# Minibinder substitutions against a Micropruina glycogenica acetyltransferase

The target is a GNAT-family acetyltransferase from Micropruina glycogenica, possibly a single domain of the protein. Its site spans helices, strands and loops, mixing aromatic surface with charged side chains.

Target sequence: MSARCTLILRPLTAADEVPMRRMQAELAAEGFDLLPEGHTWAEVMGRAEREASGVDLEPGRVRADFLVAEVGRDVVGRASVRYALTDWLHHYGGHIGYAVAPAHRLKGYAGEMLRQSLQRLAAAGVDRALVTCDEGNVGSARVIEGAGGVLENVVDVGGGLMRRRYWIDVFTHA

Starting 69-residue binder: MTFEELISQLPEEDRKLVLEKVAEQGTEKARKVVKAIVMLALSKGLVKNIEELLEYIDIKFEDTKEMQN

Folding the sequences together gives this model.
Amino acid sequence: MSARCTLILRPLTAADEVPMRRMQAELAAEGFDLLPEGHTWAEVMGRAEREASGVDLEPGRVRADFLVAEVGRDVVGRASVRYALTDWLHHYGGHIGYAVAPAHRLKGYAGEMLRQSLQRLAAAGVDRALVTCDEGNVGSARVIEGAGGVLENVVDVGGGLMRRRYWIDVFTHA
Amino acid sequence: MTFEELISQLPEEDRKLVLEKVAEQGTEKARKVVKAIVMLALSKGLVKNIEELLEYIDIKFEDTKEMQN
């Protein structure tokens, strides 16, 4: 039934609101909201557009792509690609963050999202990507290591949060 | 320093606001993330006052929504 389709990373559109808010609700059950409740979709898209352009950023924000992951007609996940590191990103978030909606996991989508995100960093002249995951997140660790991630350390980033911090040479994905 | 040690250095009213921000989170992971953000901001001197700290938390909390398996 499902067509064989390539995973595409793309900006938000007006049509994405329902599936993205659904994914936000699913991911909130696992720890965090992806998008704040109650914000208009126009505001959400406008914020993503400003961050992608790098113009008029709020203090503490960096140029970043907020990308929907789509396979066929399905929204399957989200990637965030940050082109510079703040203290917090260097400490916790890294250059690349990604989430795969629970119903779409274990299909190789995380690895493909990571690969395409690395290509975006390479095109922008970033030589090495910092990618992190929770210490116990074996799935993420395997994805990162499969992309050539070399573990730098495992740190308590504060409050008992243990993070694996990996560096990936982006040229291996050109 | 532990989270408790760092926030003990704040005025009592500021400490209470930080603890409220932690307690508002619906999951233990989210509460730990808020604590980690506070610890980084205070230990590196990234904010000047409680108003800046609360804003810093909100800004950085959006960067933490990374899920994977």

All structures and binding outcomes here were computed, not measured. A script chose the substitutions, making each candidate from the running best.

## K29→E/E62→Q

Binder K29, in helix 3, formed a salt bridge with target D134, while E62, in helix 4, paired with target R47. With K29→E/E62→Q applied, predicted binding was reduced. No reliable pose emerged. Reversing one charge and neutralizing the other probably cost these pairings.

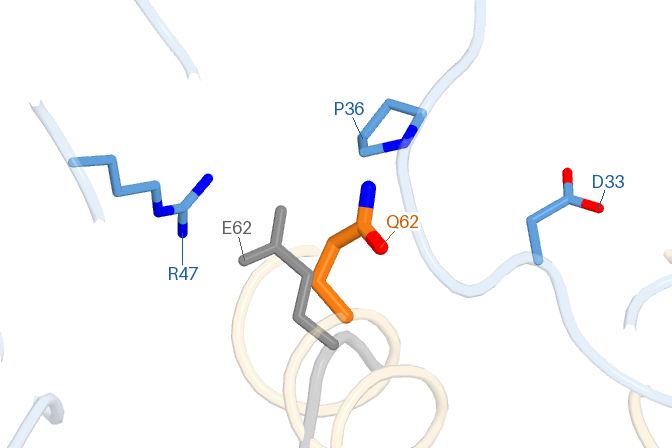
E62→Q near target D33, P36 and R47, with the variant overlaid on the earlier pose (old side chain gray, new orange, target residues blue). Throughout, dashed lines are the polar contacts of just the one model drawn; only those that persist from model to model count as bonds in the text.

## V33→N/E62→K

Binder V33, in helix 3, rested against target L161, and E62 paired with target R47. For this variant, the computed result was a loss relative to the running best. Its placement was uncertain, but asparagine is a poor partner for leucine, and lysine could have repelled the arginine.

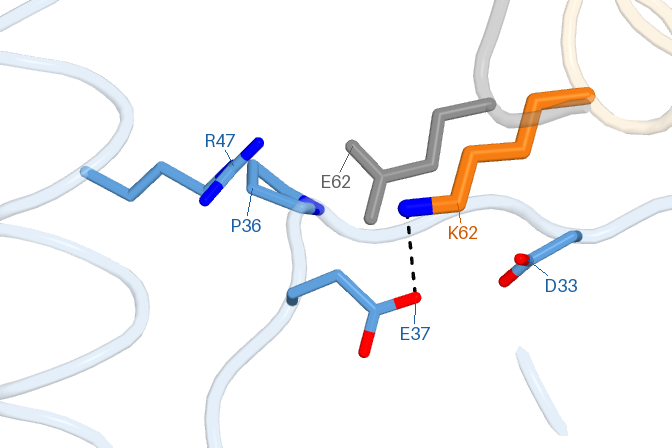
E62→K beside target D33, P36, E37 and R47.

## Y56→E/E62→L

Binder Y56, in helix 4, only grazed target W88, while E62 had its salt bridge to target R47. Think of this pair as a predicted downgrade to binding. The model found no dependable pose. Losing the acid at 62 was the common thread so far, though that change was never tested alone.

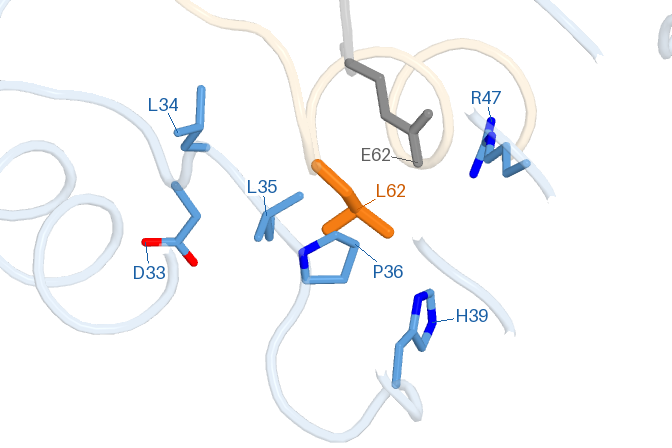
E62→L near target D33, P36 and R47, with the variant superposed on the earlier pose.

## K29→R/E66→G

Binder K29 paired with target D134, close to the like-charged R163. E66, in the binder's C-terminal tail, paired with target R82. The binder with K29→R/E66→G was predicted to outbind the running best, and both substitutions were carried forward.

R29 kept the salt bridge and added a hydrogen bond to target Y92. G66 hydrogen-bonded through its backbone to target R78, and binder N69 gained contacts with target I96, C133 and D134. Arginine's broader bonding group and glycine's flexibility may both have helped.

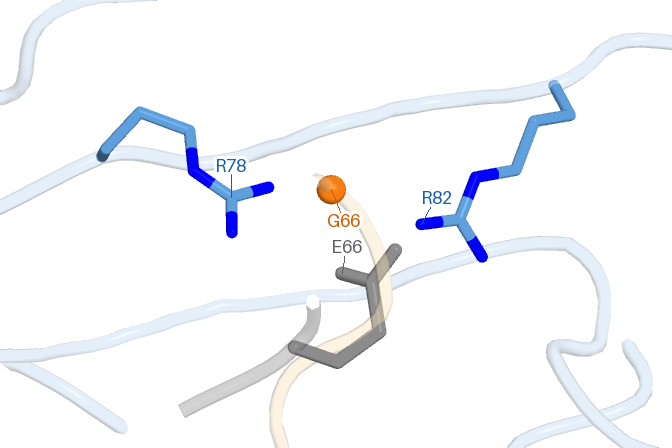
E66→G near target R78 and R82, with the old binder overlaid on the new pose.

## L40→F/K60→E

Binder L40, in helix 3, lay against target D87, W88 and H91. K60, in helix 4, touched target W88 and hydrogen-bonded to the target's G60 backbone. With both replaced, modelled binding was reduced.

F40 also reached target Y92, and E60 paired with target R163. However, the pose shifted, pulling binder A36 off target W88 and G158 and breaking R29's bond to Y92. The larger ring may have unseated helix 3.

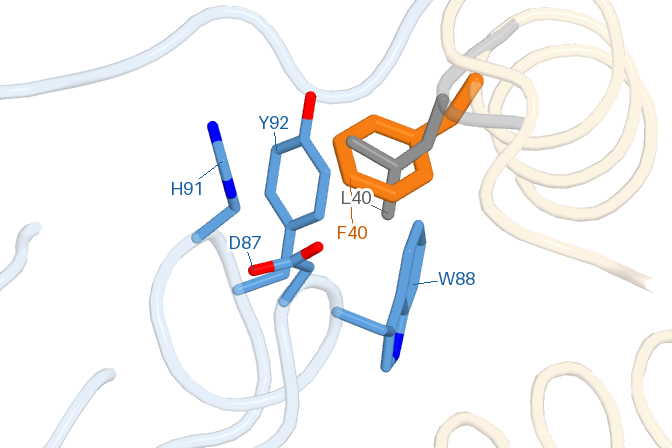
L40→F among target D87, W88, H91 and Y92.

## D63→N/T64→V

In helix 4, binder D63 paired with target R61, while T64 hydrogen-bonded to target W88 and leaned on Y92. The predicted result was a large loss relative to the running best, with no trustworthy pose. Valine resembles threonine in shape but lacks its hydroxyl, and asparagine lacks aspartate's charge, so either could have mattered.

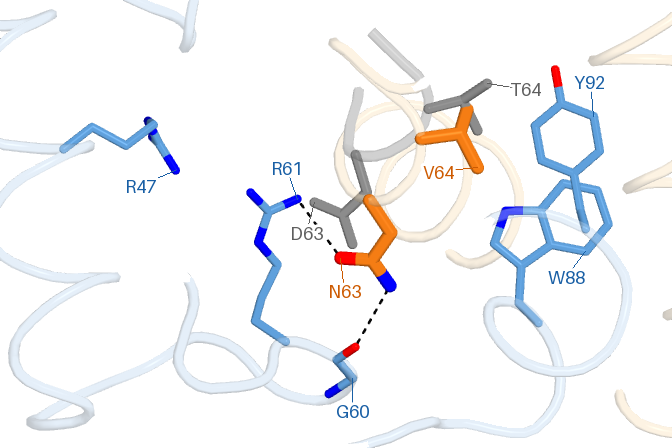
D63→N/T64→V near target R47, R61, W88 and Y92.

## D63→N/M67→D

Binder D63 paired with target R61, and M67, in the tail, lay against target R82 and G93. Think of this pair as a large predicted upgrade to binding. It became the running best.

D67 formed salt bridges with target R78 and R82 and touched G97, while N63 bonded through its backbone to R82. A carboxylate between arginines was the likeliest source of the gain. Since D63→N was acceptable here, suspicion for the previous loss fell on T64→V, although D67 could have masked a cost.

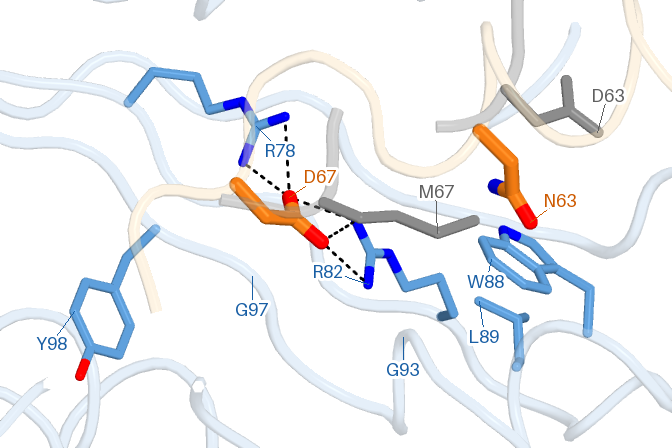
D63→N/M67→D near target R78, R82, W88 and G97.

## I37→L/D67→H

Binder I37, in helix 3, sat against target W88, and D67 engaged target R78 and R82. This binder was predicted to underperform the running best by a wide margin.

L37 still touched W88, but H67 merely brushed target D33. Binder Q68 and N69 also lost hydrogen bonds to target V100 and R163, respectively. This suggested that the aspartate had anchored the tail.

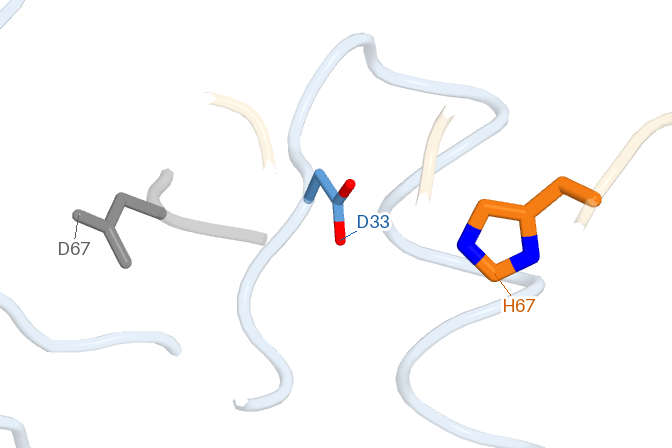
D67→H near target D33, with the old binder superposed on the new pose.

## I37→H/K65→S

Binder I37 touched target W88. K65, in the tail, held target D33 through a salt bridge and backbone pairing, and bonded to the backbone of target L35. With I37→H/K65→S applied, predicted binding was sharply reduced.

H37 stayed on W88 and S65 still bonded to D33's backbone, but the salt bridge and L35 bond disappeared. Binder K60 also lost its hydrogen bonds. Serine was probably too short to replace lysine, and histidine may have been too polar at 37.

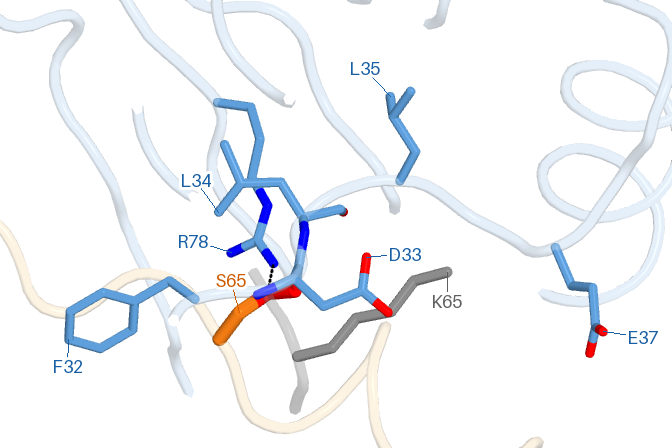
K65→S beside target F32, D33, L35 and R78.

## L40→A/E62→R

Binder L40 covered target D87, W88 and H91, while E62 bonded to target R47 and the backbone of target E37. The computed result was a large loss relative to the running best.

A40 made no lasting contact, and R62 simply rested on E37. Alanine apparently left the aromatic patch uncovered, while arginine put a positive charge near R47.

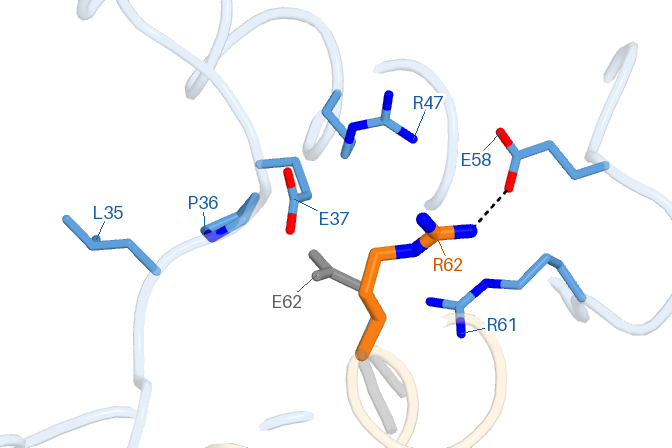
E62→R near target E37, R47, E58 and R61.

## R29→K/A36→W

Binder R29 contacted target F32, Y92 and D134. A36, also in helix 3, nestled against target W88, V157 and G158. Think of this pair as a major predicted downgrade to binding.

No convincing pose was found. Lysine had paired with D134 in the starting design, so tryptophan crowding an alanine-sized space seemed the larger problem.

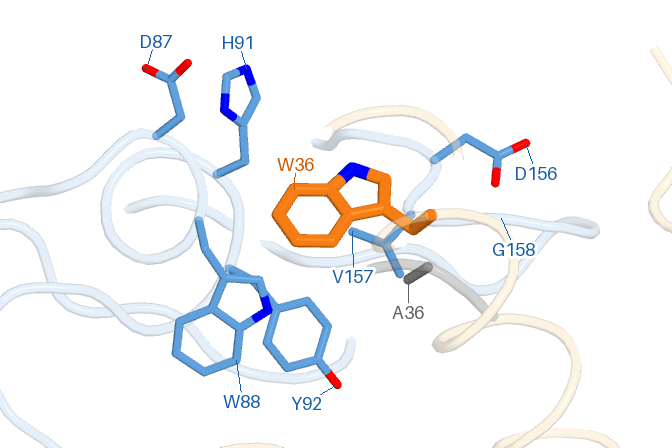
A36→W near target W88, Y92, V157 and G158.

## L40→Y/L46→F

Binder L40 lay on target D87, W88 and H91, and L46, in a loop, also touched D87. This binder was predicted to fall far short of the running best. It could not be placed with confidence. Bulky rings at both positions may have overfilled the space around D87.

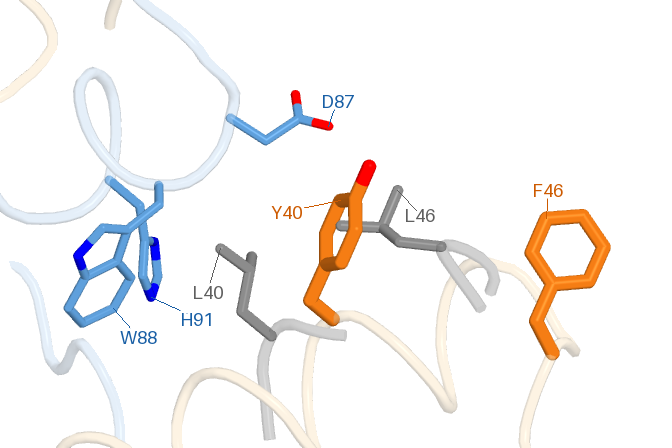
L40→Y/L46→F near target D87, W88 and H91, with the variant overlaid on the earlier pose.

## T27→L/L46→F

Binder loop residues T27 and L46 touched target G31 and D87, respectively. With both enlarged, modelled binding was reduced.

L27 added target E30 and F46 stayed on D87, while binder K35 left target G159. These small changes did not clearly explain the loss.

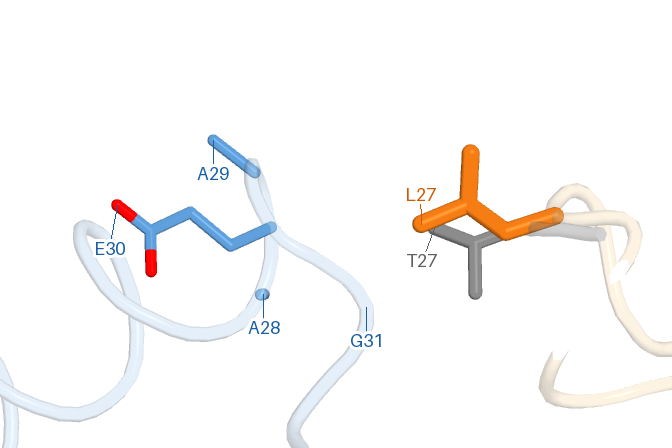
T27→L beside target A28, A29, E30 and G31.

## K60→E/E62→D

Binder K60 contacted target G60 and W88, while E62 bonded to target E37 and R47. The predicted result was a gain over the running best, and both substitutions were kept.

E60 retained the backbone bond to W88 and added a hydrogen bond to target T86. D62 paired with target R61 instead of R47, despite the nearby negative charge of target E51. Position 62 could apparently switch arginines while staying acidic. The earlier loss with K60→E now pointed more toward its partner, L40→F.

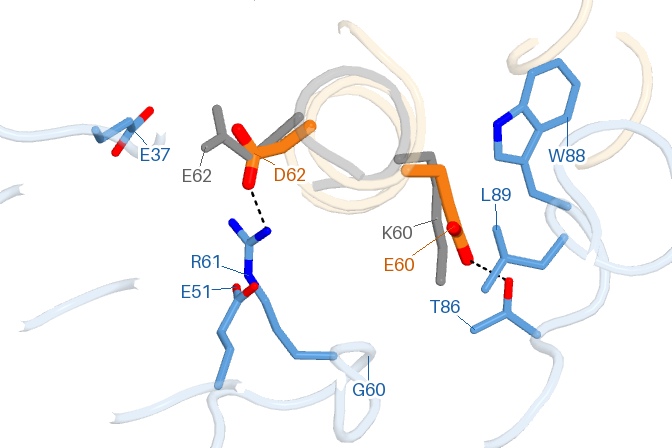
K60→E/E62→D near target E51, R61, T86 and W88.

## L40→F/F61→Y

Binder L40 lay against target D87, W88 and H91, whereas F61, in helix 4, had no persistent target contact. Think of this pair as a large predicted downgrade to binding.

F40 kept leucine's partners, and Y61 reached target G31, F32 and D33. But the pose shifted, and binder V33 and A36 came off target W88. Both candidates carrying F40 had moved, suggesting that the ring disturbed helix 3, though Y61 may have contributed.

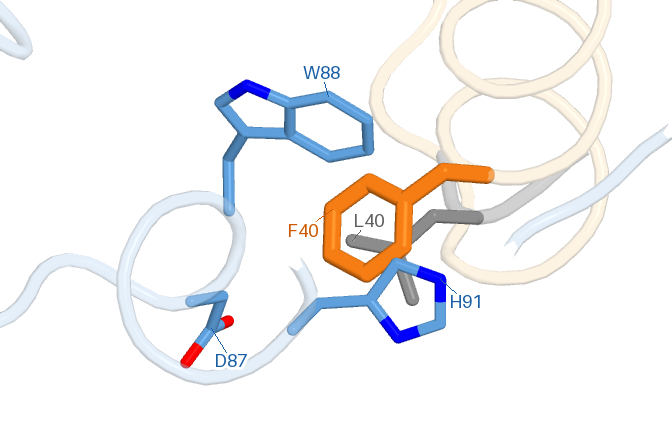
L40→F against target D87, W88 and H91.

## What this target wants from a binder

The overall best carried K29→R/K60→E/E62→D/D63→N/E66→G/M67→D. It had a confidently modelled interface and far better predicted binding than the start.

Final sequence: MTFEELISQLPEEDRKLVLEKVAEQGTERARKVVKAIVMLALSKGLVKNIEELLEYIDIEFDNTKGDQN

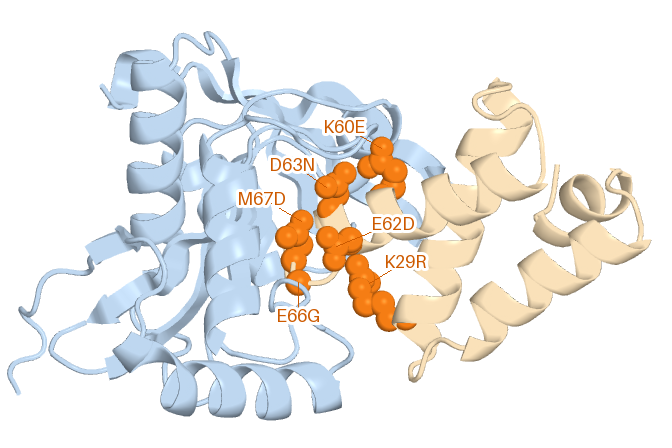
The final complex, with the target pale blue, the binder pale orange and side chains that differ from the start as orange spheres.

The predictions favored compact hydrophobic side chains at binder 33, 36, 37 and 40, fitted around target W88. In particular, they favored alanine at 36 and leucine at 40, with arginine at 29 reaching target D134 and Y92.

In helix 4, they favored glutamate at 60 beside target T86, an acid at 62 near target R61 or R47, and threonine at 64 bonding to W88. In the tail, they favored lysine at 65 against target D33, glycine at 66, and aspartate at 67 between target R78 and R82, with binder Q68 and N69 bonding to the target's strand backbone.

They disfavored aromatic bulk at binder 36, 40 and 46, alanine at 40, serine at 65, and losing the acid at 62 or 67. Because substitutions always came in pairs, each single-position preference remains an inference.